# Tuning a nanobody against a bacterial cupin

The target was a bacterial cupin type-2 domain-containing protein.

Target sequence: MEHFTIATVAEESPDFRRVLWTGQHLQLVIMTIPPGSEIGEEVHPDHDQILTFVSGVGEATVAGEKKKIEQGDLVVVPAGTRHNFVNVGPNPLVLYTVYGPPEHPPGTRHRTKAEADSAEHADR

Starting nanobody (numbered sequentially, without an antibody scheme): QVQLQESGGGLVQAGGSLRLSCAVSGIKFEDLHMYWYRQAPGKQRELVAIISTIDIINYADSAKGRFTISRDNTKNTVYLQMDNLKPEDTAVYYCNARRNGEHYWGQGTQVTVSS

Backbone model:
Amino acid sequence: MEHFTIATVAEESPDFRRVLWTGQHLQLVIMTIPPGSEIGEEVHPDHDQILTFVSGVGEATVAGEKKKIEQGDLVVVPAGTRHNFVNVGPNPLVLYTVYGPPEHPPGTRHRTKAEADSAEHADR
Amino acid sequence: QVQLQESGGGLVQAGGSLRLSCAVSGIKFEDLHMYWYRQAPGKQRELVAIISTIDIINYADSAKGRFTISRDNTKNTVYLQMDNLKPEDTAVYYCNARRNGEHYWGQGTQVTVSS
Repeated sequence: MEHFTIATVAEESPDFRRVLWTGQHLQLVIMTIPPGSEIGEEVHPDHDQILTFVSGVGEATVAGEKKKIEQGDLVVVPAGTRHNFVNVGPNPLVLYTVYGPPEHPPGTRHRTKAEADSAEHADR
Repeated sequence: QVQLQESGGGLVQAGGSLRLSCAVSGIKFEDLHMYWYRQAPGKQRELVAIISTIDIINYADSAKGRFTISRDNTKNTVYLQMDNLKPEDTAVYYCNARRNGEHYWGQGTQVTVSS
């Protein structure tokens, strides 16, 4: 059994992005977005994504629509949809997210957004 | 060319007030997340206040109840009203604009609070 106390695990993570589990069809990832930072505008042409927010305050942009994000909110991003999530609070914006199918190499850890951005260029 | 120009800093006695302004040009102001940061000598730059593109407003704990952020999209300007100032508020205050991973900083304005 793969079991996570997921809110606690996500809150305790020091990493911008960390892959927790990769299955055949799904991938579980946690993220911590520092104050004044963001996930970054992107499109996943072949992956659906579900994001569940544990703590902090964000502004989501999905297909041009903007919405405030708070603790307990869930956002669905279908494949091919332009999106971003900006931390607009004074505390970390903490979330766990599921990709379908897996997006990142198993075991990926990015300590910072800069490291994550560099890894995206290197994965080509 | 994108420019951020802070103004309104100066010397003020403890308990006094200042209003900082940050005028923005060269970019569509409505698309910007606007931030105020401050940096005291020998310390790291710290967040003070945020106003998002849809007017989500948040403050650092040190600013809550004393500082108010606002924006005027018709003047392309963000404001920081600072009331009940304390000597520990002495710092250079910076406005910061962010859009789609782009970051723009002003030059800063000095705020000095005397006891």

Every structure and outcome here comes from a model's prediction rather than an experiment.

## Trial 1: N100L

The N100L change hurt predicted binding. The binder's N100, in CDR3, only grazed target E38 and E41, and leucine did the same. A greasy side chain probably made a poor neighbour for these acidic residues.

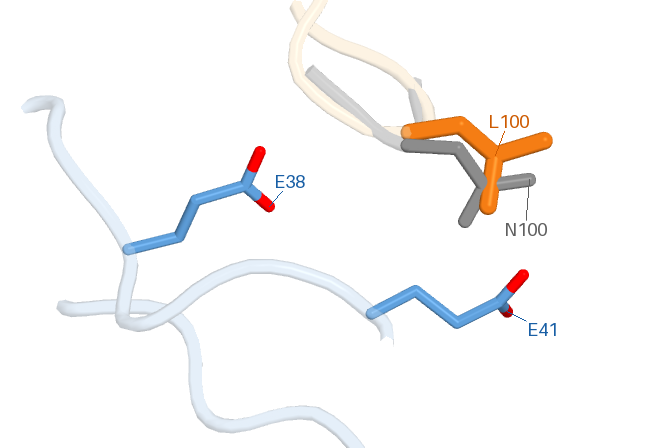
N100L near target E38 and E41, with the old side chain gray, the new one orange and target residues blue. These views use one predicted model apiece and draw its polar contacts as dashes; the text counts only contacts that most of the models share.

## Trial 2: H103N

The model suggested that H103N left affinity higher than before, and the variant became the working design. The CDR3 histidine had brushed target G36, whereas asparagine made no lasting contact with the target. The contacts did not explain the gain.

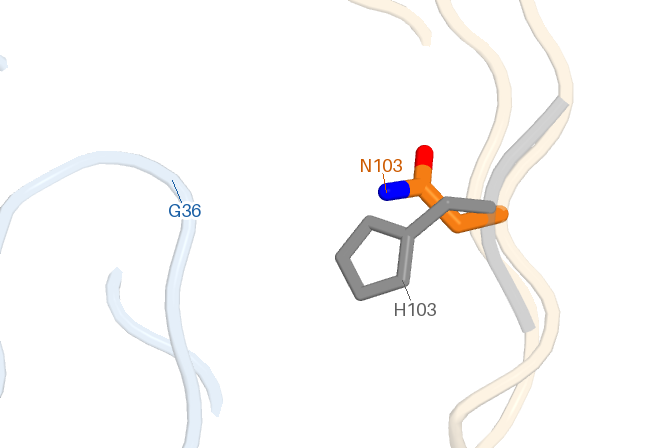
H103N near target G36.

## Trial 3: T53N and I54A

With T53N and I54A together, predicted binding went sharply down. In the binder's CDR2, T53 had hydrogen-bonded to target E59 and K66. Its neighbour I54 had rested against target E59, K66 and K67, with a backbone hydrogen bond to E59.

The variant could not be placed reliably on the target. Reshaping a polar side chain while shrinking a hydrophobic one may have undone the fit to these strands, but neither substitution could be blamed individually.

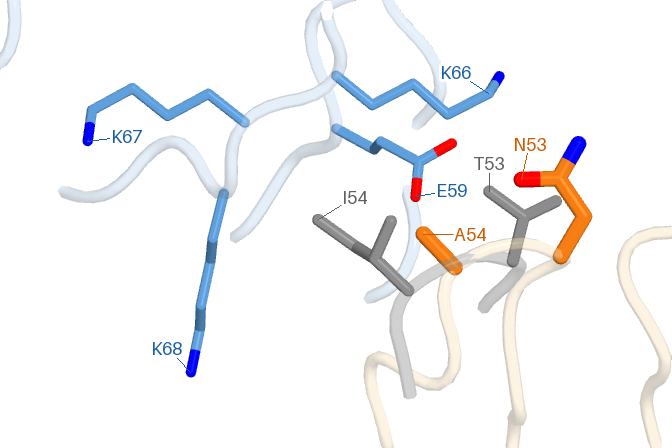
T53N and I54A with target E59, K66, K67 and K68.

## Trial 4: K28T

In a word, the prediction for K28T was neutral. Neither lysine nor threonine at this CDR1 position kept contact with the target, which likely explained the indifference. The working design retained K28.

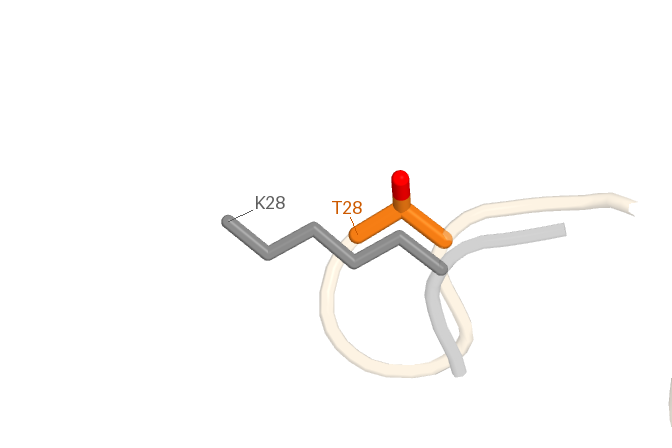
K28T, with no target residue close enough to draw.

## Trial 5: Y59R

For Y59R, the direction of predicted binding was downward. The binder's tyrosine had lightly touched target P90, and arginine found no steady partner. Losing that touch may have mattered, though such a marginal contact offered only a thin explanation.

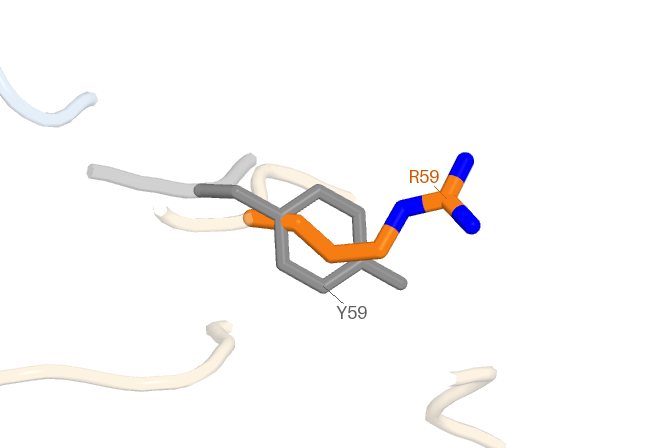
Y59R, with no target residue within drawing range.

## Trial 6: Y35W and S52R

The binder with Y35W and S52R was predicted to be far weaker than the working design. Its Y35 had leaned on target G36, while its S52 had hydrogen-bonded to target E59 and sat against V88. Afterwards, the model found no convincing binding arrangement. Both replacements were larger, so crowding was plausible, but the trial did not separate their effects.

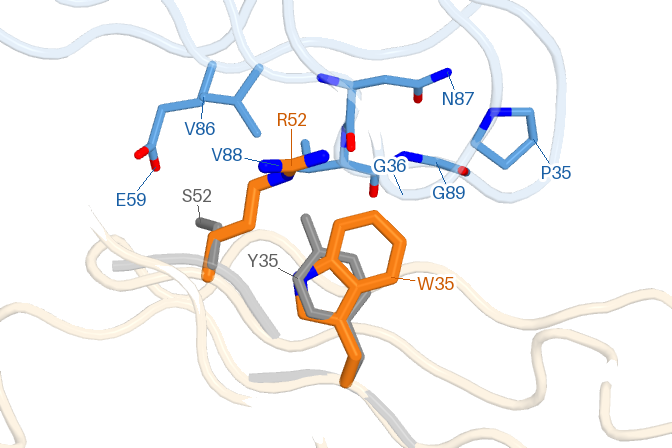
Y35W and S52R laid onto the earlier design's pose, with target P35, G36, E59, V86, N87, V88 and G89.

## Trial 7: N100R

The N100R substitution weakened modelled binding. In the working design, which now carried H103N, N100 lay against target E41 and hydrogen-bonded to it. Arginine only skimmed target E38 and E41. A positive charge beside glutamates looks attractive on paper, but a salt bridge also needs suitable geometry, and none appeared.

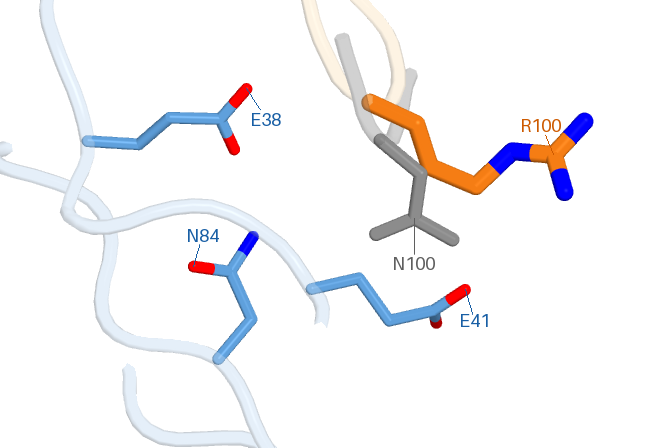
N100R with target E38, E41 and N84.

## Trial 8: S52A

The model put affinity lower after S52A. Alanine still touched target V88, but lacked the hydroxyl that had bonded to target E59. Next door, binder T53 gained a backbone hydrogen bond to target E59 and lost its bond to K66. The serine hydroxyl therefore seemed useful both directly and in positioning CDR2.

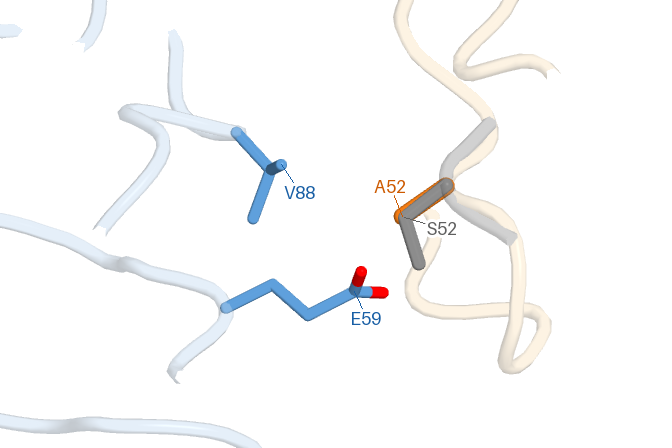
S52A with target E59 and V88.

## Trial 9: N100M

With N100M, computed binding went down. Methionine preserved the binder's packing against target E41 but gave up the hydrogen bond. This suggested that merely touching the glutamate could not replace the asparagine's polar interaction.

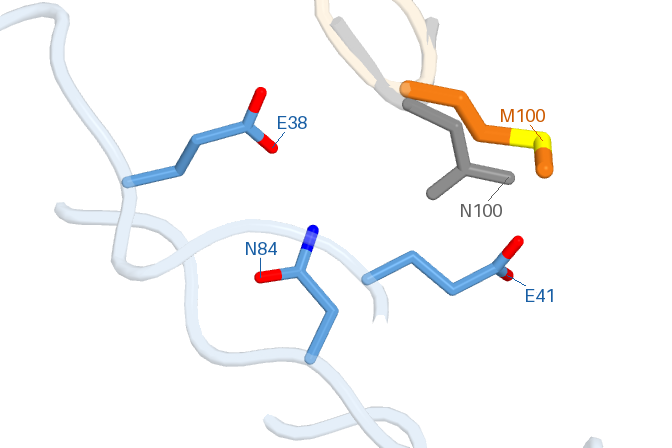
N100M with target E38, E41 and N84.

## Trial 10: S52N

The short verdict on S52N was much worse predicted binding. Serine had bonded to target E59 while nestling against V88, and the asparagine variant had no dependable placement. Asparagine can also donate hydrogen bonds, so its extra size or different geometry was the likelier problem.

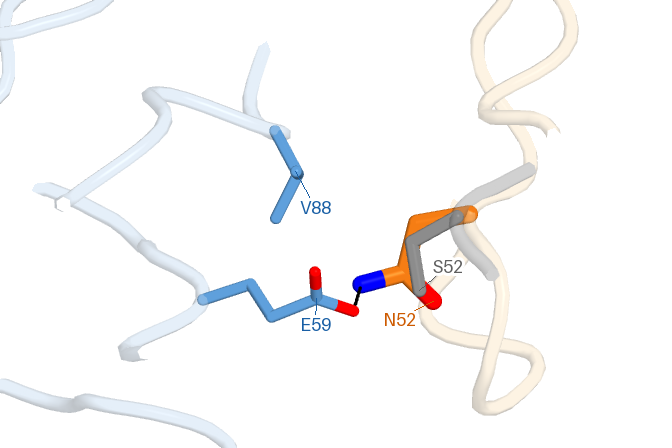
S52N with target E59 and V88.

## Trial 11: N100A

N100A sent predicted binding downward. Alanine lost both the hydrogen bond and the packing with target E41, leaving a faint touch on E38. Leucine, arginine, methionine and alanine had now all fallen short at binder position 100, consistent with a preference for a compact polar group.

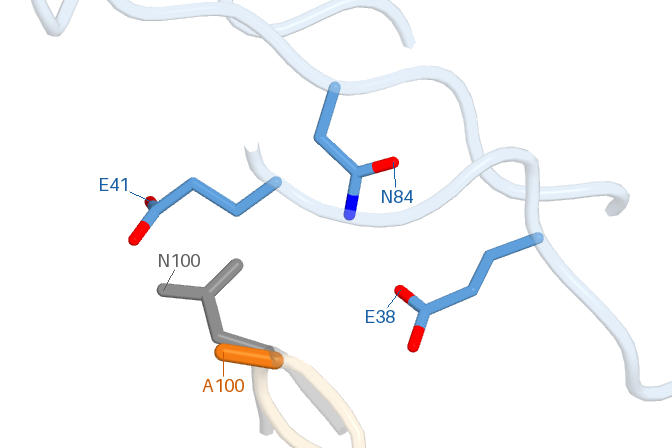
N100A with target E38, E41 and N84.

## Trial 12: H33F and N58E

The binder with H33F and N58E was a stronger predicted hit than the working design, and both substitutions were carried forward. In CDR1, phenylalanine gave up histidine's hydrogen bond to target E59, kept the packing against E59 and V86, and reached V88 as well. A nonpolar ring plausibly suited those valines.

In CDR2, glutamate lost asparagine's hydrogen bond to the backbone of target V88, but lay against V57 and V88 in addition to G89 and P90. Binder T53 also gained a backbone hydrogen bond to target E59. Broader packing may have outweighed the lost bonds, though neither substitution was tested alone.

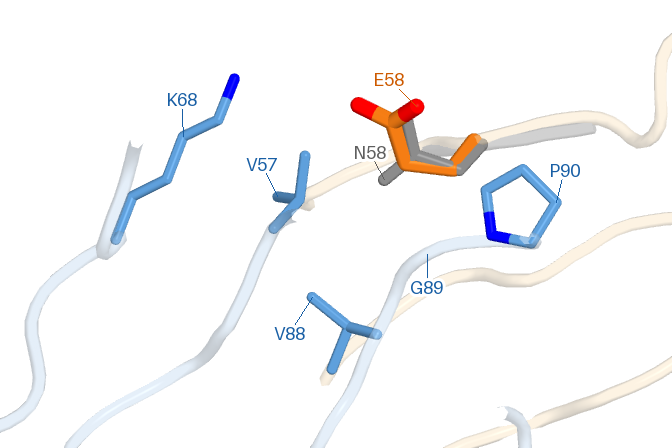
N58E with target V57, K68, V88, G89 and P90.

## Trial 13: G101S

The G101S change hurt computed binding. The backbone of binder G101 had hydrogen-bonded to target E38, which serine scarcely reached. Binder E58 also lost contact with target P90. Glycine can adopt backbone angles that other residues resist, and CDR3 may have needed that freedom to make the bond.

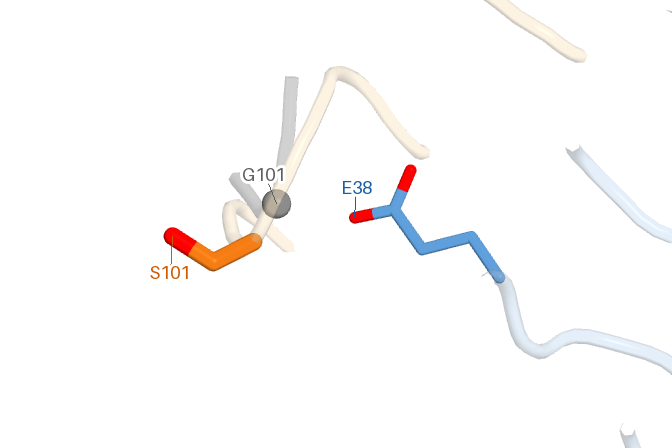
G101S near target E38.

## Trial 14: R98L

According to the model, R98L raised affinity, and it joined the working design. The CDR3 arginine had rested on target G36 and hydrogen-bonded to its backbone. Leucine settled against target S37 instead, while binder E58 lost contact with target P90.

Leucine may have fitted this target loop without the cost of partly burying a charge. The contacts alone did not account for the improvement.

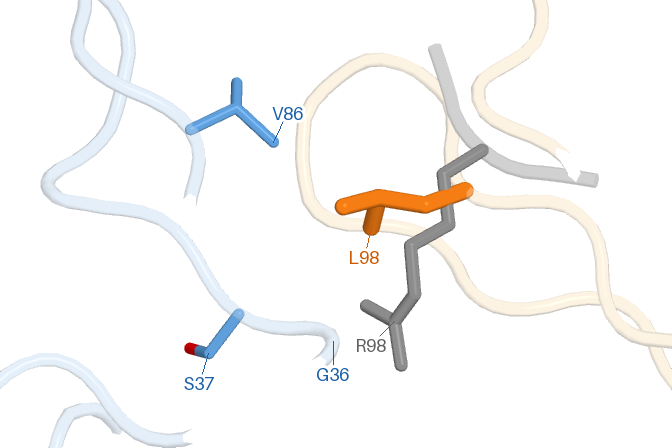
R98L with target G36, S37 and V86.

## Trial 15: S52V

With S52V, predicted binding fell steeply. Serine's hydrogen bond to target E59 and contact with V88 gave way to a complex the model could not settle on. Alanine had also lacked the hydroxyl but cost less, so valine's branched bulk probably added a penalty in a tight space.

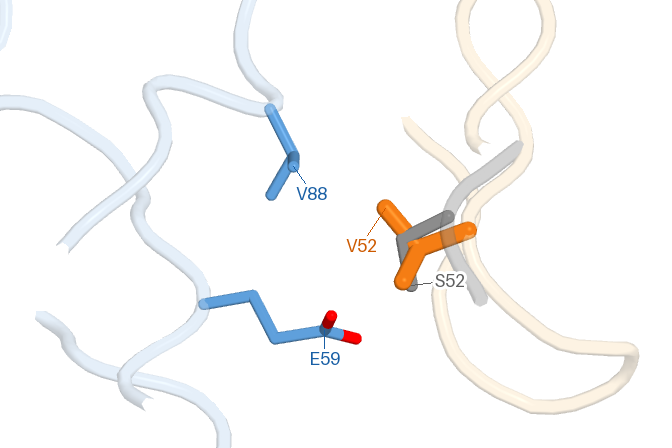
S52V laid onto the earlier design's pose, with target E59 and V88.

## Trial 16: E58M

Summed up in a word, the prediction for E58M was worse. By this stage, binder E58 touched target V57 and G89 and formed a salt bridge with K68. Methionine spread across target V57, V88, G89 and P90 but could not pair with the lysine. The charge pairing apparently mattered more than the added packing.

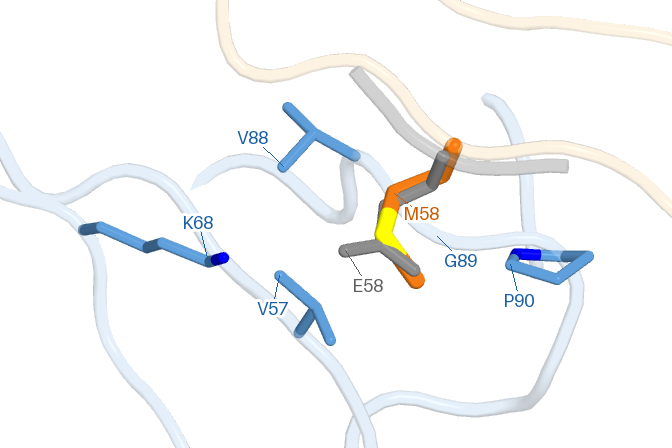
E58M with target V57, K68, V88, G89 and P90.

## What this target wants from a binder

The best design came from trial 14 and carried H33F, N58E, R98L and H103N. Its predicted binding was far better than the starting nanobody's, and its interface was modelled with confidence.

Final sequence: QVQLQESGGGLVQAGGSLRLSCAVSGIKFEDLFMYWYRQAPGKQRELVAIISTIDIIEYADSAKGRFTISRDNTKNTVYLQMDNLKPEDTAVYYCNALRNGENYWGQGTQVTVSS

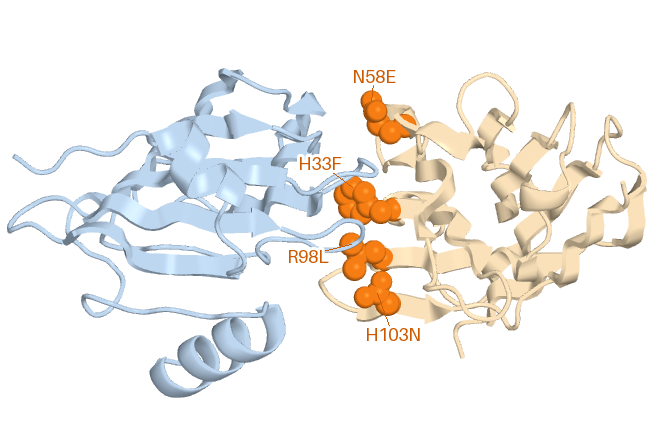
The final complex, with the target pale blue, the binder pale orange and side chains that differ from the start as orange spheres.

The predictions favoured a CDR2 anchored around target E59. Binder S52 and T53 supplied small hydroxyl side chains and hydrogen bonds there, while hydrophobic I54 and I56 lay along target E59 and K66 to K68. At binder position 58, an acidic residue able to pair with target K68 beat methionine.

Around that anchor, the favoured binder covered target V86 to P90 with aromatic F33 and aliphatic L47 and I50. Its Y35 touched target G36 and hydrogen-bonded to the backbone of N87. In CDR3, the predictions preferred leucine at 98 against target S37, asparagine at 100 near the target's glutamates, and glycine at 101 for its backbone bond to target E38. Binder N103 helped for reasons that stayed unclear.

Above all, the predictions argued against enlarging binder S52, since every variant that did so fared far worse. They also strongly disfavoured T53N combined with I54A, and counted against Y59R, G101S and every tested replacement of N100.